# Designing a minibinder for YhbY

The target is the ribosome assembly RNA-binding protein YhbY from Pseudomonadota.

Target sequence: MELSDSQKKHLKGLAHDLNPVVMIGQHGLKPSIMEAIDQALEHHQLIKIRISADNRDLRDEWLAKILEHVSEASVIQKIGHIVVLYQRNPKKPDMTRHSS

Starting binder sequence: SERRRRYVRELRRFVEELRRKSRRARRHLDELLEDIEHFEQGEMSLRDLIGEIEGPEVEDEEVREVLRALREENRRLAERYFGRYPQ

Modelled complex:
């Protein structure tokens, strides 16, 4: 599902003060990490994760693999080692709604 | 705010000094300079910036010592300008 620029800006604001809920360290992308991301997106729709790969290229590679796993997720923000992901869960309130 | 600007100025200056002293740490320090800019622009919280500076464990001993010095200075600066060091 495609997010507008306004929706992304709204989600960035909501994410600003979130703590990372999944931390990916030197052991990389284990299946347990992928499962943790799945569960976090299902519960929260909007999450902050920390990808502590050794360099920018590897961080991008790991993010690409994560996005292959959670193919319906959108990247809202990517700064330093922090990535903000959003995935709509229809069984939960829509976080992107604005009065219009 | 004035305190935020002073914090950023002193932190950036210290990172630049470390960058001049260690060629091996420059890649890490250049990334941190980008993070400091994001913090200055309001795109990154203080907690997130501290997380970038604390960072993962680094194998290179010279880089590890440089980052340790940076973390110690950042703790002093954050206490000075914000009265706290978020963990």
């Amino acid at each position: 599902m495609e997010l507008s620029d306004s929706q992304k800006k709204h989600l960035k604001g909501l994410a600003h003060d979130l703590n990372p809920v999944v931390m990916i360290g030197q052991h990389g992308l284990k299946p347990s990490i992928m499962e943790a991301i799945d569960q976090a997106l299902e519960h929260h729709q909007l999450i902050k994760i920390r990808i502590s790969a050794d360099n920018r290229d590897l961080r991008d590679e790991w993010l690409a693999k994560i996005l292959e796993h959670v193919s319906e997720a959108s990247v809202i923000q990517k700064i330093g080692h922090i990535v903000v992901l959003y995935q709509r869960n229809p069984k939960k309130p829509d976080m992107t709604r604005h009065s219009s | 705010s004035e305190r935020r600007r002073r914090y950023v100025r002193e932190l950036r200056r210290f990172v630049e000094e470390l960058r001049r002293k260690s060629r091996r740490a420059r890649r890490h320090l250049d990334e941190l300079l980008e993070d400091i800019e994001h913090f200055e622009q309001g795109e990154m919280s203080l907690r997130d910036l501290i997380g970038e500076i604390e960072g993962p464990e680094v194998e290179d001993e010279e880089v590890r010592e440089v980052l340790r010095a940076l973390r110690e200075e950042n703790r002093r600066l954050a206490e000075r300008y914000f009265g706290r060091y978020p963990q």

All structures and binding effects described here are predicted by computation, and none has been measured.

## The loops flanking helix 3

The first step combines E43→W and D48→N in the binder, and the pair is predicted to weaken binding greatly. Loop residue E43 only grazes target H16, Q77 and I79, while D48, on helix 3, forms a salt bridge with target K48. The variant cannot be placed reliably on the target. Asparagine removes the charge that bridge needs and tryptophan adds bulk, so either could be responsible. The starting design remains the running best.

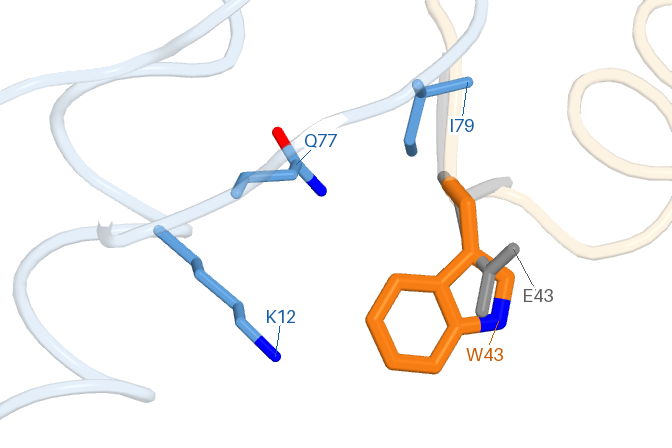
E43→W near target K12, Q77 and I79, with the variant laid onto the earlier pose, the old side chain gray, the new one orange and target residues blue. Only one of the repeated predictions is pictured each time, with dashes for its possible hydrogen bonds; the text follows the consensus of the predictions, so the two can differ.

Next come S45→Q and P56→L, which together rank far lower. Binder S45, in the loop before helix 3, rests against target H16, and P56, in the loop after it, brushes target S52. No dependable binding arrangement emerges. Glutamine may crowd H16, or losing proline may loosen the backbone, but the step cannot separate these possibilities. Both substitutions are dropped.

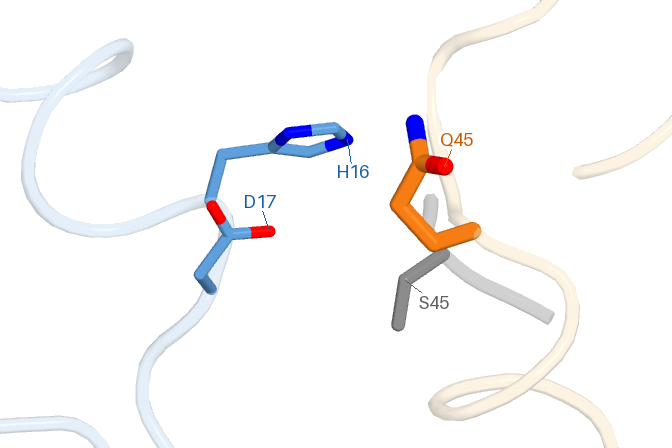
S45→Q in the binder, beside target H16 and D17.

## Helix 2 and the loop that follows it

With R27→T, predicted binding is essentially unchanged. This helix 2 arginine has only a marginal contact with target N55, and threonine makes no lasting contact at all. A backbone hydrogen bond appears between binder G42 and target H16 without improving the ranking, so the starting design stays.

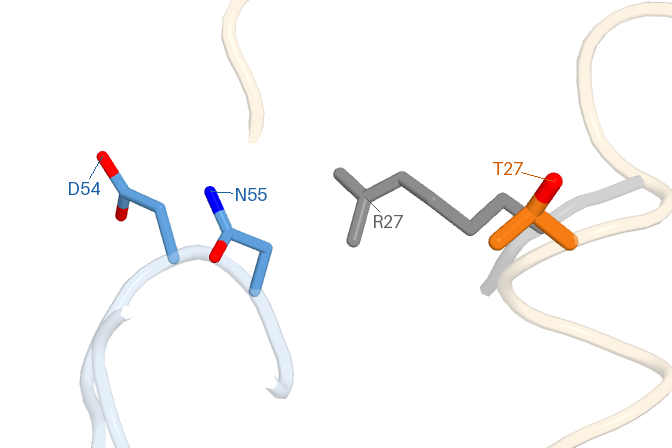
R27→T in the binder, with target D54 and N55.

R27→A also ranks about level with the running best and is not kept. Alanine, like threonine, stays clear of the target. Since both remove a long, charged side chain at no evident cost, position 27 seems to contribute little in the starting design.

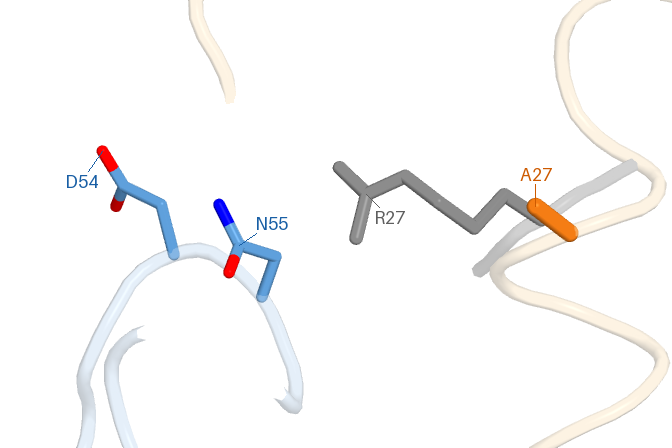
R27→A in the binder, with target D54 and N55.

The loop substitution M44→I is predicted to bind more weakly. Both methionine and isoleucine lie against target I79, and binder R47 gains some packing with target N19, so the contacts do not explain the decline. Perhaps flexible methionine fits this spot better than a side chain that branches next to the backbone. Methionine is retained.

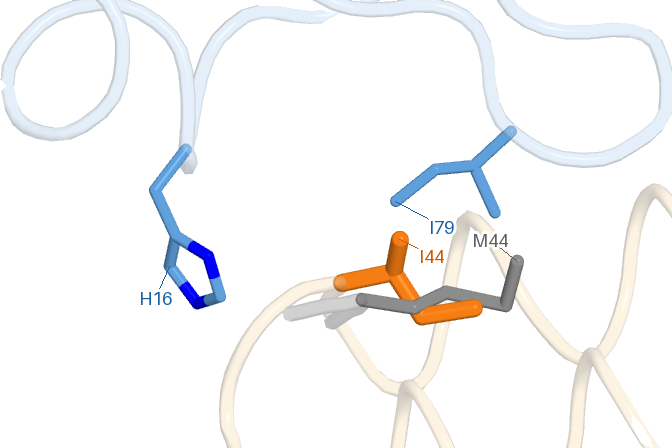
M44→I in the binder, near target H16 and I79.

At the same position, M44→E ranks far lower and is discarded. Methionine offers target I79 a nonpolar partner, whereas the glutamate variant has no reliable placement. Burying a carboxylate against hydrocarbon costs it its water without supplying a countercharge, which may be why this substitution fares worse than isoleucine.

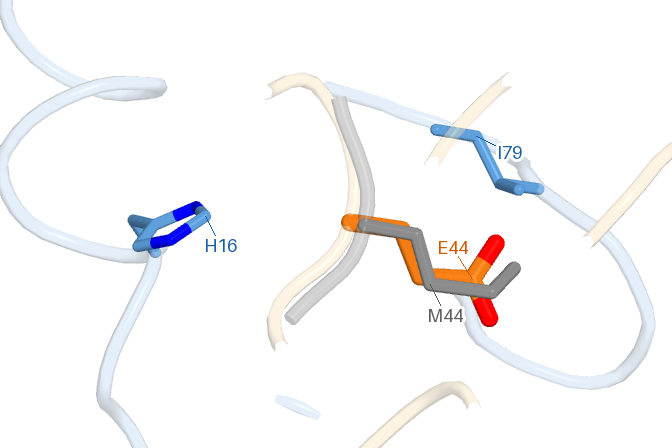
M44→E in the binder, near target H16 and I79.

Back on helix 2, E34→G is predicted to weaken binding. Binder E34 forms a salt bridge with target R56, which glycine cannot replace. The nearby bridge from binder E31 to target R59 also disappears, although binder R47 gains packing with target N19. The lost charge pairs are a likely cause, and glycine may also make the helix less stable. The starting design is still the running best.

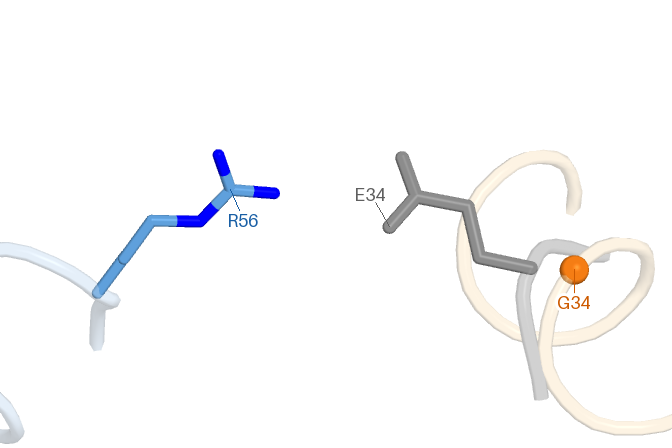
E34→G in the binder, opposite target R56.

## The far end of helix 3

G55→Y is predicted to strengthen binding. Glycine at this helix 3 position has no consistent contact with the target, while tyrosine reaches target M23 and R50. An aromatic ring suits both the nonpolar side chain of methionine and the long stem and flat tip of arginine, so the gain plausibly comes from covering unused surface. This variant becomes the running best.

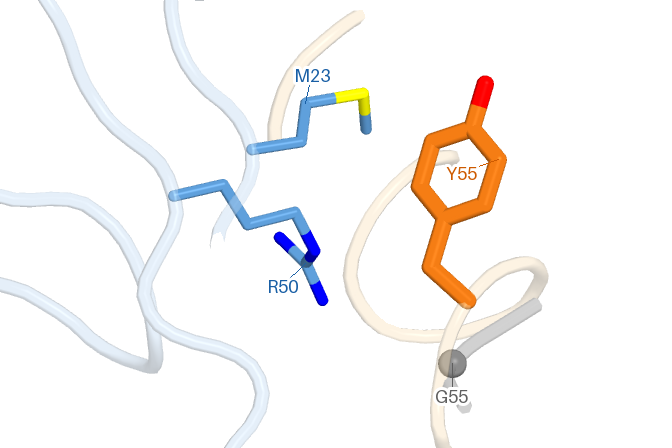
G55→Y in the binder, with target M23 and R50.

In the adjoining loop, E57→P leaves predicted binding about where it was. Glutamate only skims target Q26 and D54, whereas proline nestles against target S52, A53, D54 and H81. Meanwhile, target R50 loses its backbone hydrogen bond with binder G51 and its packing with binder Y55. The gains and losses may cancel, a reminder that new contacts need not improve a design. E57 stays.

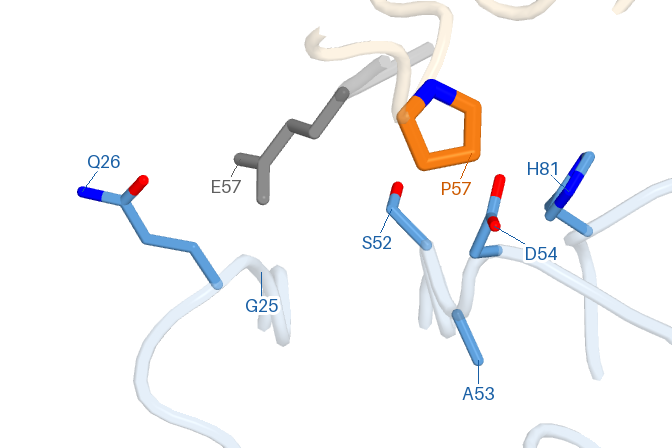
E57→P in the binder, with target G25, Q26, S52, A53, D54 and H81.

## Helix 2 opposite target R59

E31→V ranks far below the running best. Binder E31 forms a salt bridge with target R59, and with valine the complex has no trustworthy predicted arrangement. Valine is short, uncharged and a poor helix former, and any of these properties could matter. It is not kept.

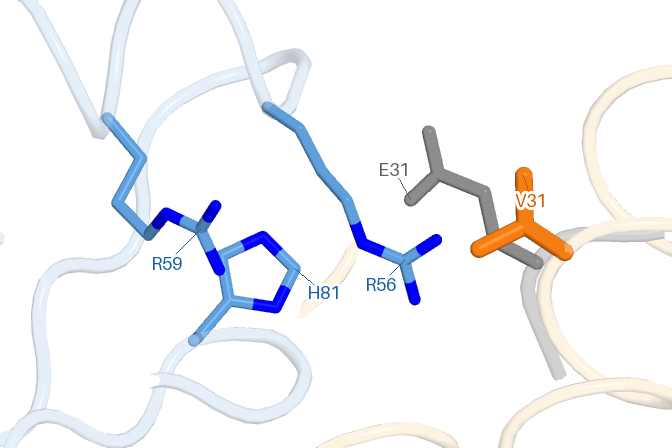
E31→V in the binder, near target R56, R59 and H81.

E31→M is likewise predicted to bind much more weakly, and is set aside. Again the binder finds no well-defined position. Methionine is close to glutamate in length and sits comfortably in helices, so the missing negative charge opposite target R59 becomes the more likely explanation.

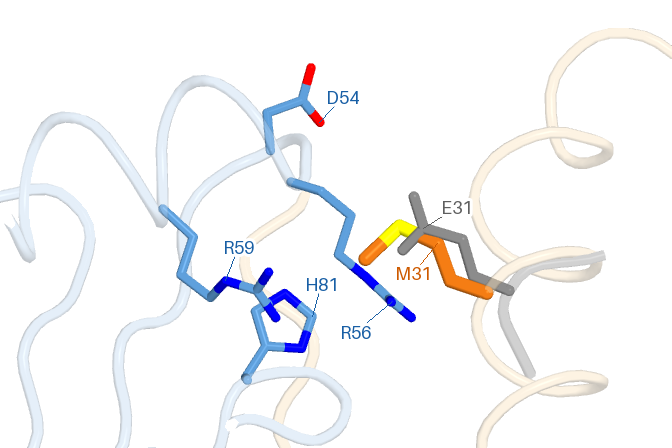
E31→M in the binder, near target D54, R56, R59 and H81.

Reversing the charge with E31→R gives a large drop in rank, so glutamate stays. This variant also lacks a reliable placement, and in the earlier arrangement it would bring a positive side chain toward target R59. Branched, flexible and basic replacements all lose the same salt bridge, which suggests that the acid itself matters.

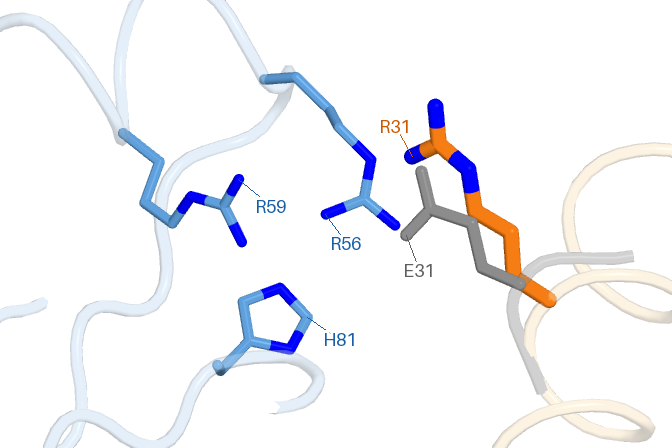
E31→R in the binder, near target R56, R59 and H81.

## Helix 3 along target R50 and H81

E52→R is predicted to weaken binding severely. Binder E52 forms a salt bridge with target R50, lies against target G80 and H81, and hydrogen bonds to both the backbone and side chain of H81. The arginine variant cannot be positioned with any certainty. Its larger, positive side chain probably repels R50 and cannot take over the carboxylate's role as a hydrogen bond acceptor. The G55→Y design remains the running best.

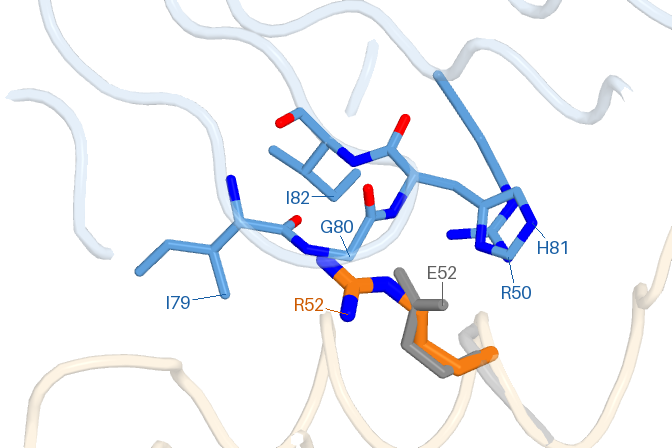
E52→R, with the variant laid onto the earlier pose beside target R50, I79, G80, H81 and I82.

Pairing E52→R with E57→S also ranks far lower, and neither is kept. The arrangement of the complex is again uncertain. Binder E57 has only glancing contacts with target Q26 and D54, and arginine at position 52 is already damaging alone. We learn that serine does not rescue it, but little about serine by itself.

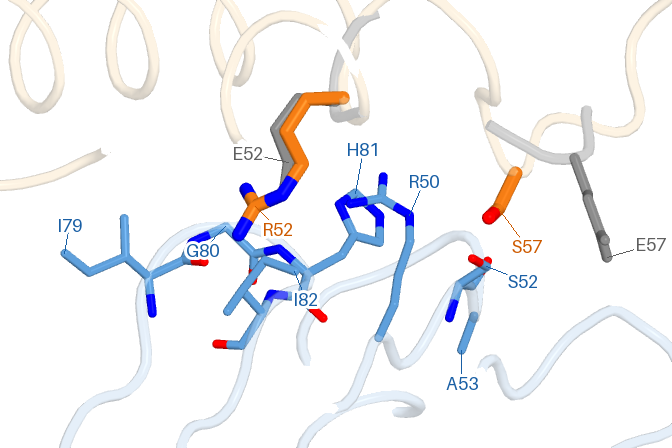
E52→R and E57→S, with the variant laid onto the earlier pose beside target R50, S52, A53, I79, G80, H81 and I82.

With E52→D, the design is predicted to bind much more tightly. Aspartate keeps the salt bridge to target R50, the packing against target H81 and the hydrogen bond to its backbone. It gives up the G80 contact and the bond to the H81 side chain. The backbone hydrogen bond with R50 shifts from binder G51 to D48, binder Y55 loses its R50 contact, and binder E57 meets target S52.

The contacts alone do not account for so large a gain. One interpretation is that the shorter acid preserves the essential charge while letting helix 3 seat better. D52 joins Y55 in the new running best.

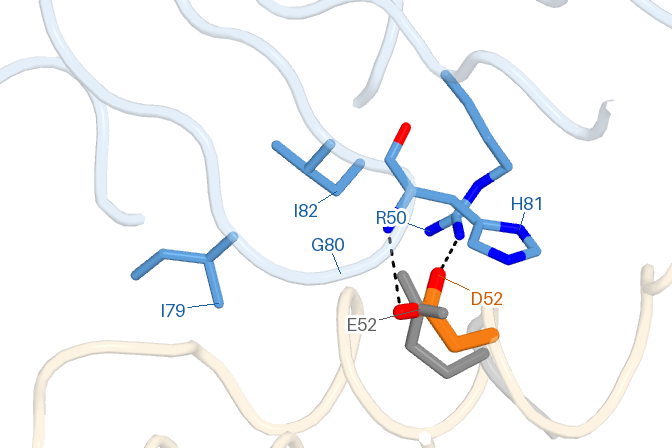
E52→D in the binder, with target R50, I79, G80, H81 and I82.

R47→K and P56→I together are predicted to strengthen binding. On helix 3, binder R47 leans against target N19, and lysine makes a hydrogen bond there. In the loop, P56 has no persistent target contact, while isoleucine presents a nonpolar surface to the ring of target H81. Binder D52 now touches target G80 and Y55 regains target R50, while binder E57 leaves target G25 and S52. Either substitution could supply the benefit, and both are carried into the running best.

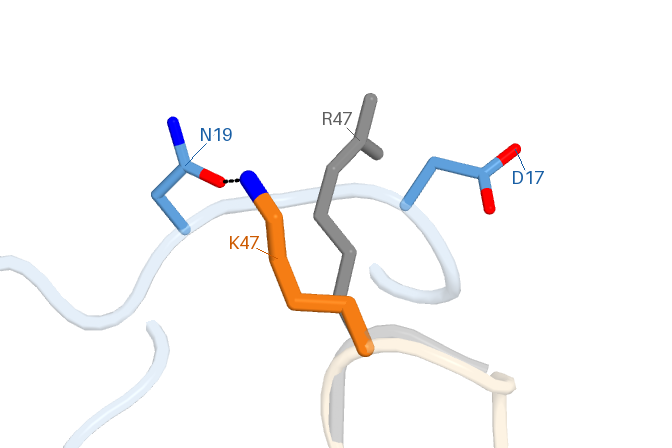
R47→K in the binder, near target D17 and N19.

The combination of D48→E and E57→Y ranks much lower. Binder D48 forms salt bridges with target K48 and R50 and lies against K48 and I82. Glutamate keeps the K48 bridge, the I82 contact and a backbone hydrogen bond with R50, but loses the R50 bridge and the K48 packing. Tyrosine at position 57 still touches target Q26, without the backbone hydrogen bond that E57 makes.

Although binder D52 gains a hydrogen bond to target H81, binder R27 loses its bond to the backbone of target D54, E43 its backbone bond with target Q77, and S45 its contact with target H16. Such scattered losses suggest that the binder shifts as a whole, though neither substitution can be singled out. Both are dropped.

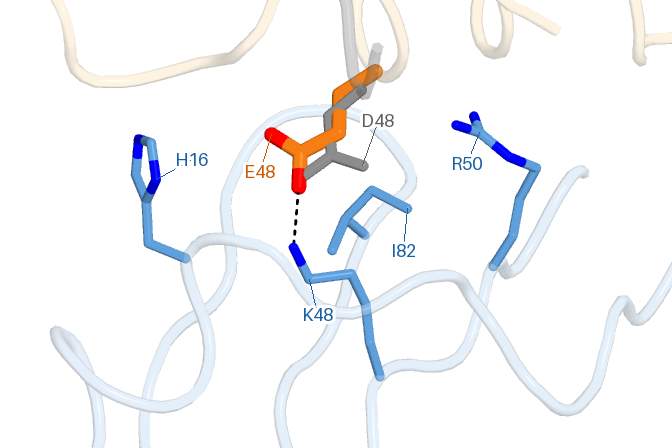
D48→E in the binder, with target H16, K48, R50 and I82.

## Helix 2 and the loop near target I79 and H16

E31→M with M44→L is predicted to weaken binding greatly. Here methionine at position 31 settles against target N55, G80 and H81 instead of bridging to R59, while leucine keeps the contact of M44 with target I79. Binder R27 loses its hydrogen bond to the backbone of target D54, and binder D52 leaves target G80. E31→M alone was harmful in an earlier design, making it the likelier cause, but leucine is untested by itself. The running best is unchanged.

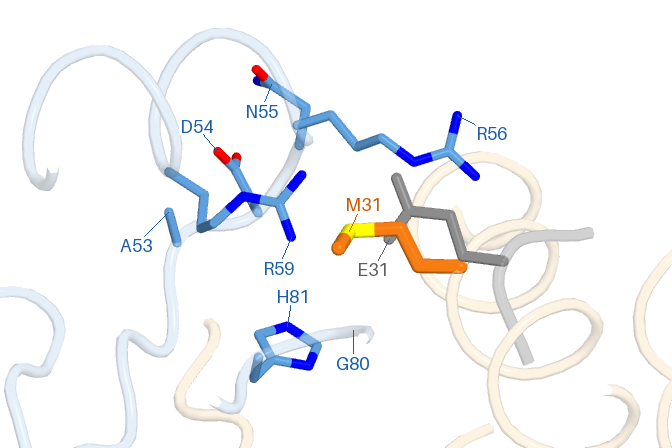
E31→M in the binder, with target A53, D54, N55, R56, R59, G80 and H81.

Introducing E34→K and S45→V puts the design far lower in the ranking, and the pair is not adopted. Lysine replaces the salt bridge to target R56 with a positive charge close to that arginine. Valine, like serine, rests against target H16, and binder K47 gains hydrogen bonds to the backbone of target D17 and L18. Repulsion at position 34 would fit the earlier decline with glycine, although valine may contribute too.

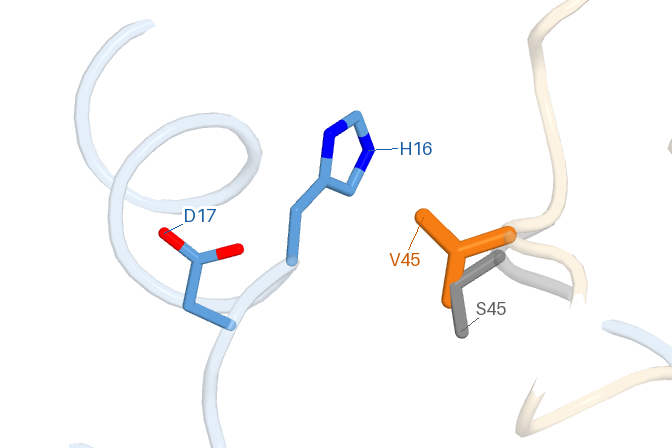
S45→V in the binder, near target H16 and D17.

## The whole interface

The best design overall carries R47→K, E52→D, G55→Y and P56→I. It ranks far higher than the starting design, and its interface is predicted with confidence.

Final binder sequence: SERRRRYVRELRRFVEELRRKSRRARRHLDELLEDIEHFEQGEMSLKDLIGDIEYIEVEDEEVREVLRALREENRRLAERYFGRYPQ

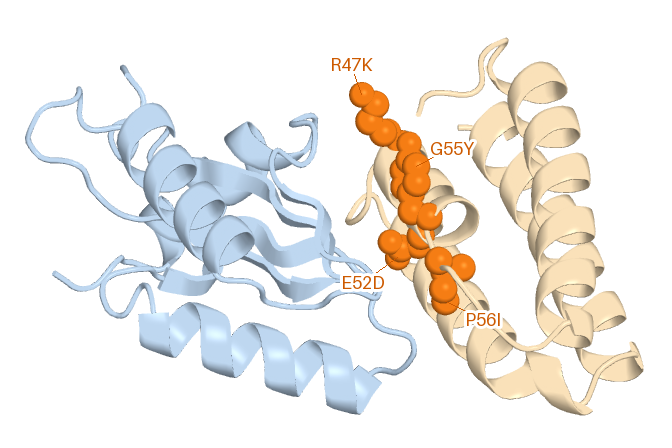
The whole final complex, with the target pale blue, the binder pale orange and side chains that differ from the start shown as orange spheres.

The predictions favor a binder that meets YhbY's basic residues with acids. On helix 2, E31 pairs with target R59 and E34 with target R56. On helix 3, D48 engages target K48 and R50, while position 52 reaches R50 and the backbone of H81. Length matters as well as charge: aspartate is strongly preferred to glutamate at position 52. The case for aspartate at position 48 is less certain, because it was only replaced alongside other substitutions.

Around these charges, the predictions favor methionine at binder position 44, which joins H38 against target I79, and tyrosine at position 55 over target M23 and R50. Binder K47, which hydrogen bonds to target N19, and I56, which meets target H81, are supported as a pair. Positions 27 and 57 tolerated single substitutions in earlier designs, but in the final one they hydrogen bond with target D54 and Q26 respectively, so that freedom may not persist.

The changes to avoid, according to these predictions, are removing or reversing the negative charges at binder positions 31, 34 and 52, and placing an acid or isoleucine at position 44. Added packing is most promising where it leaves the salt bridges intact.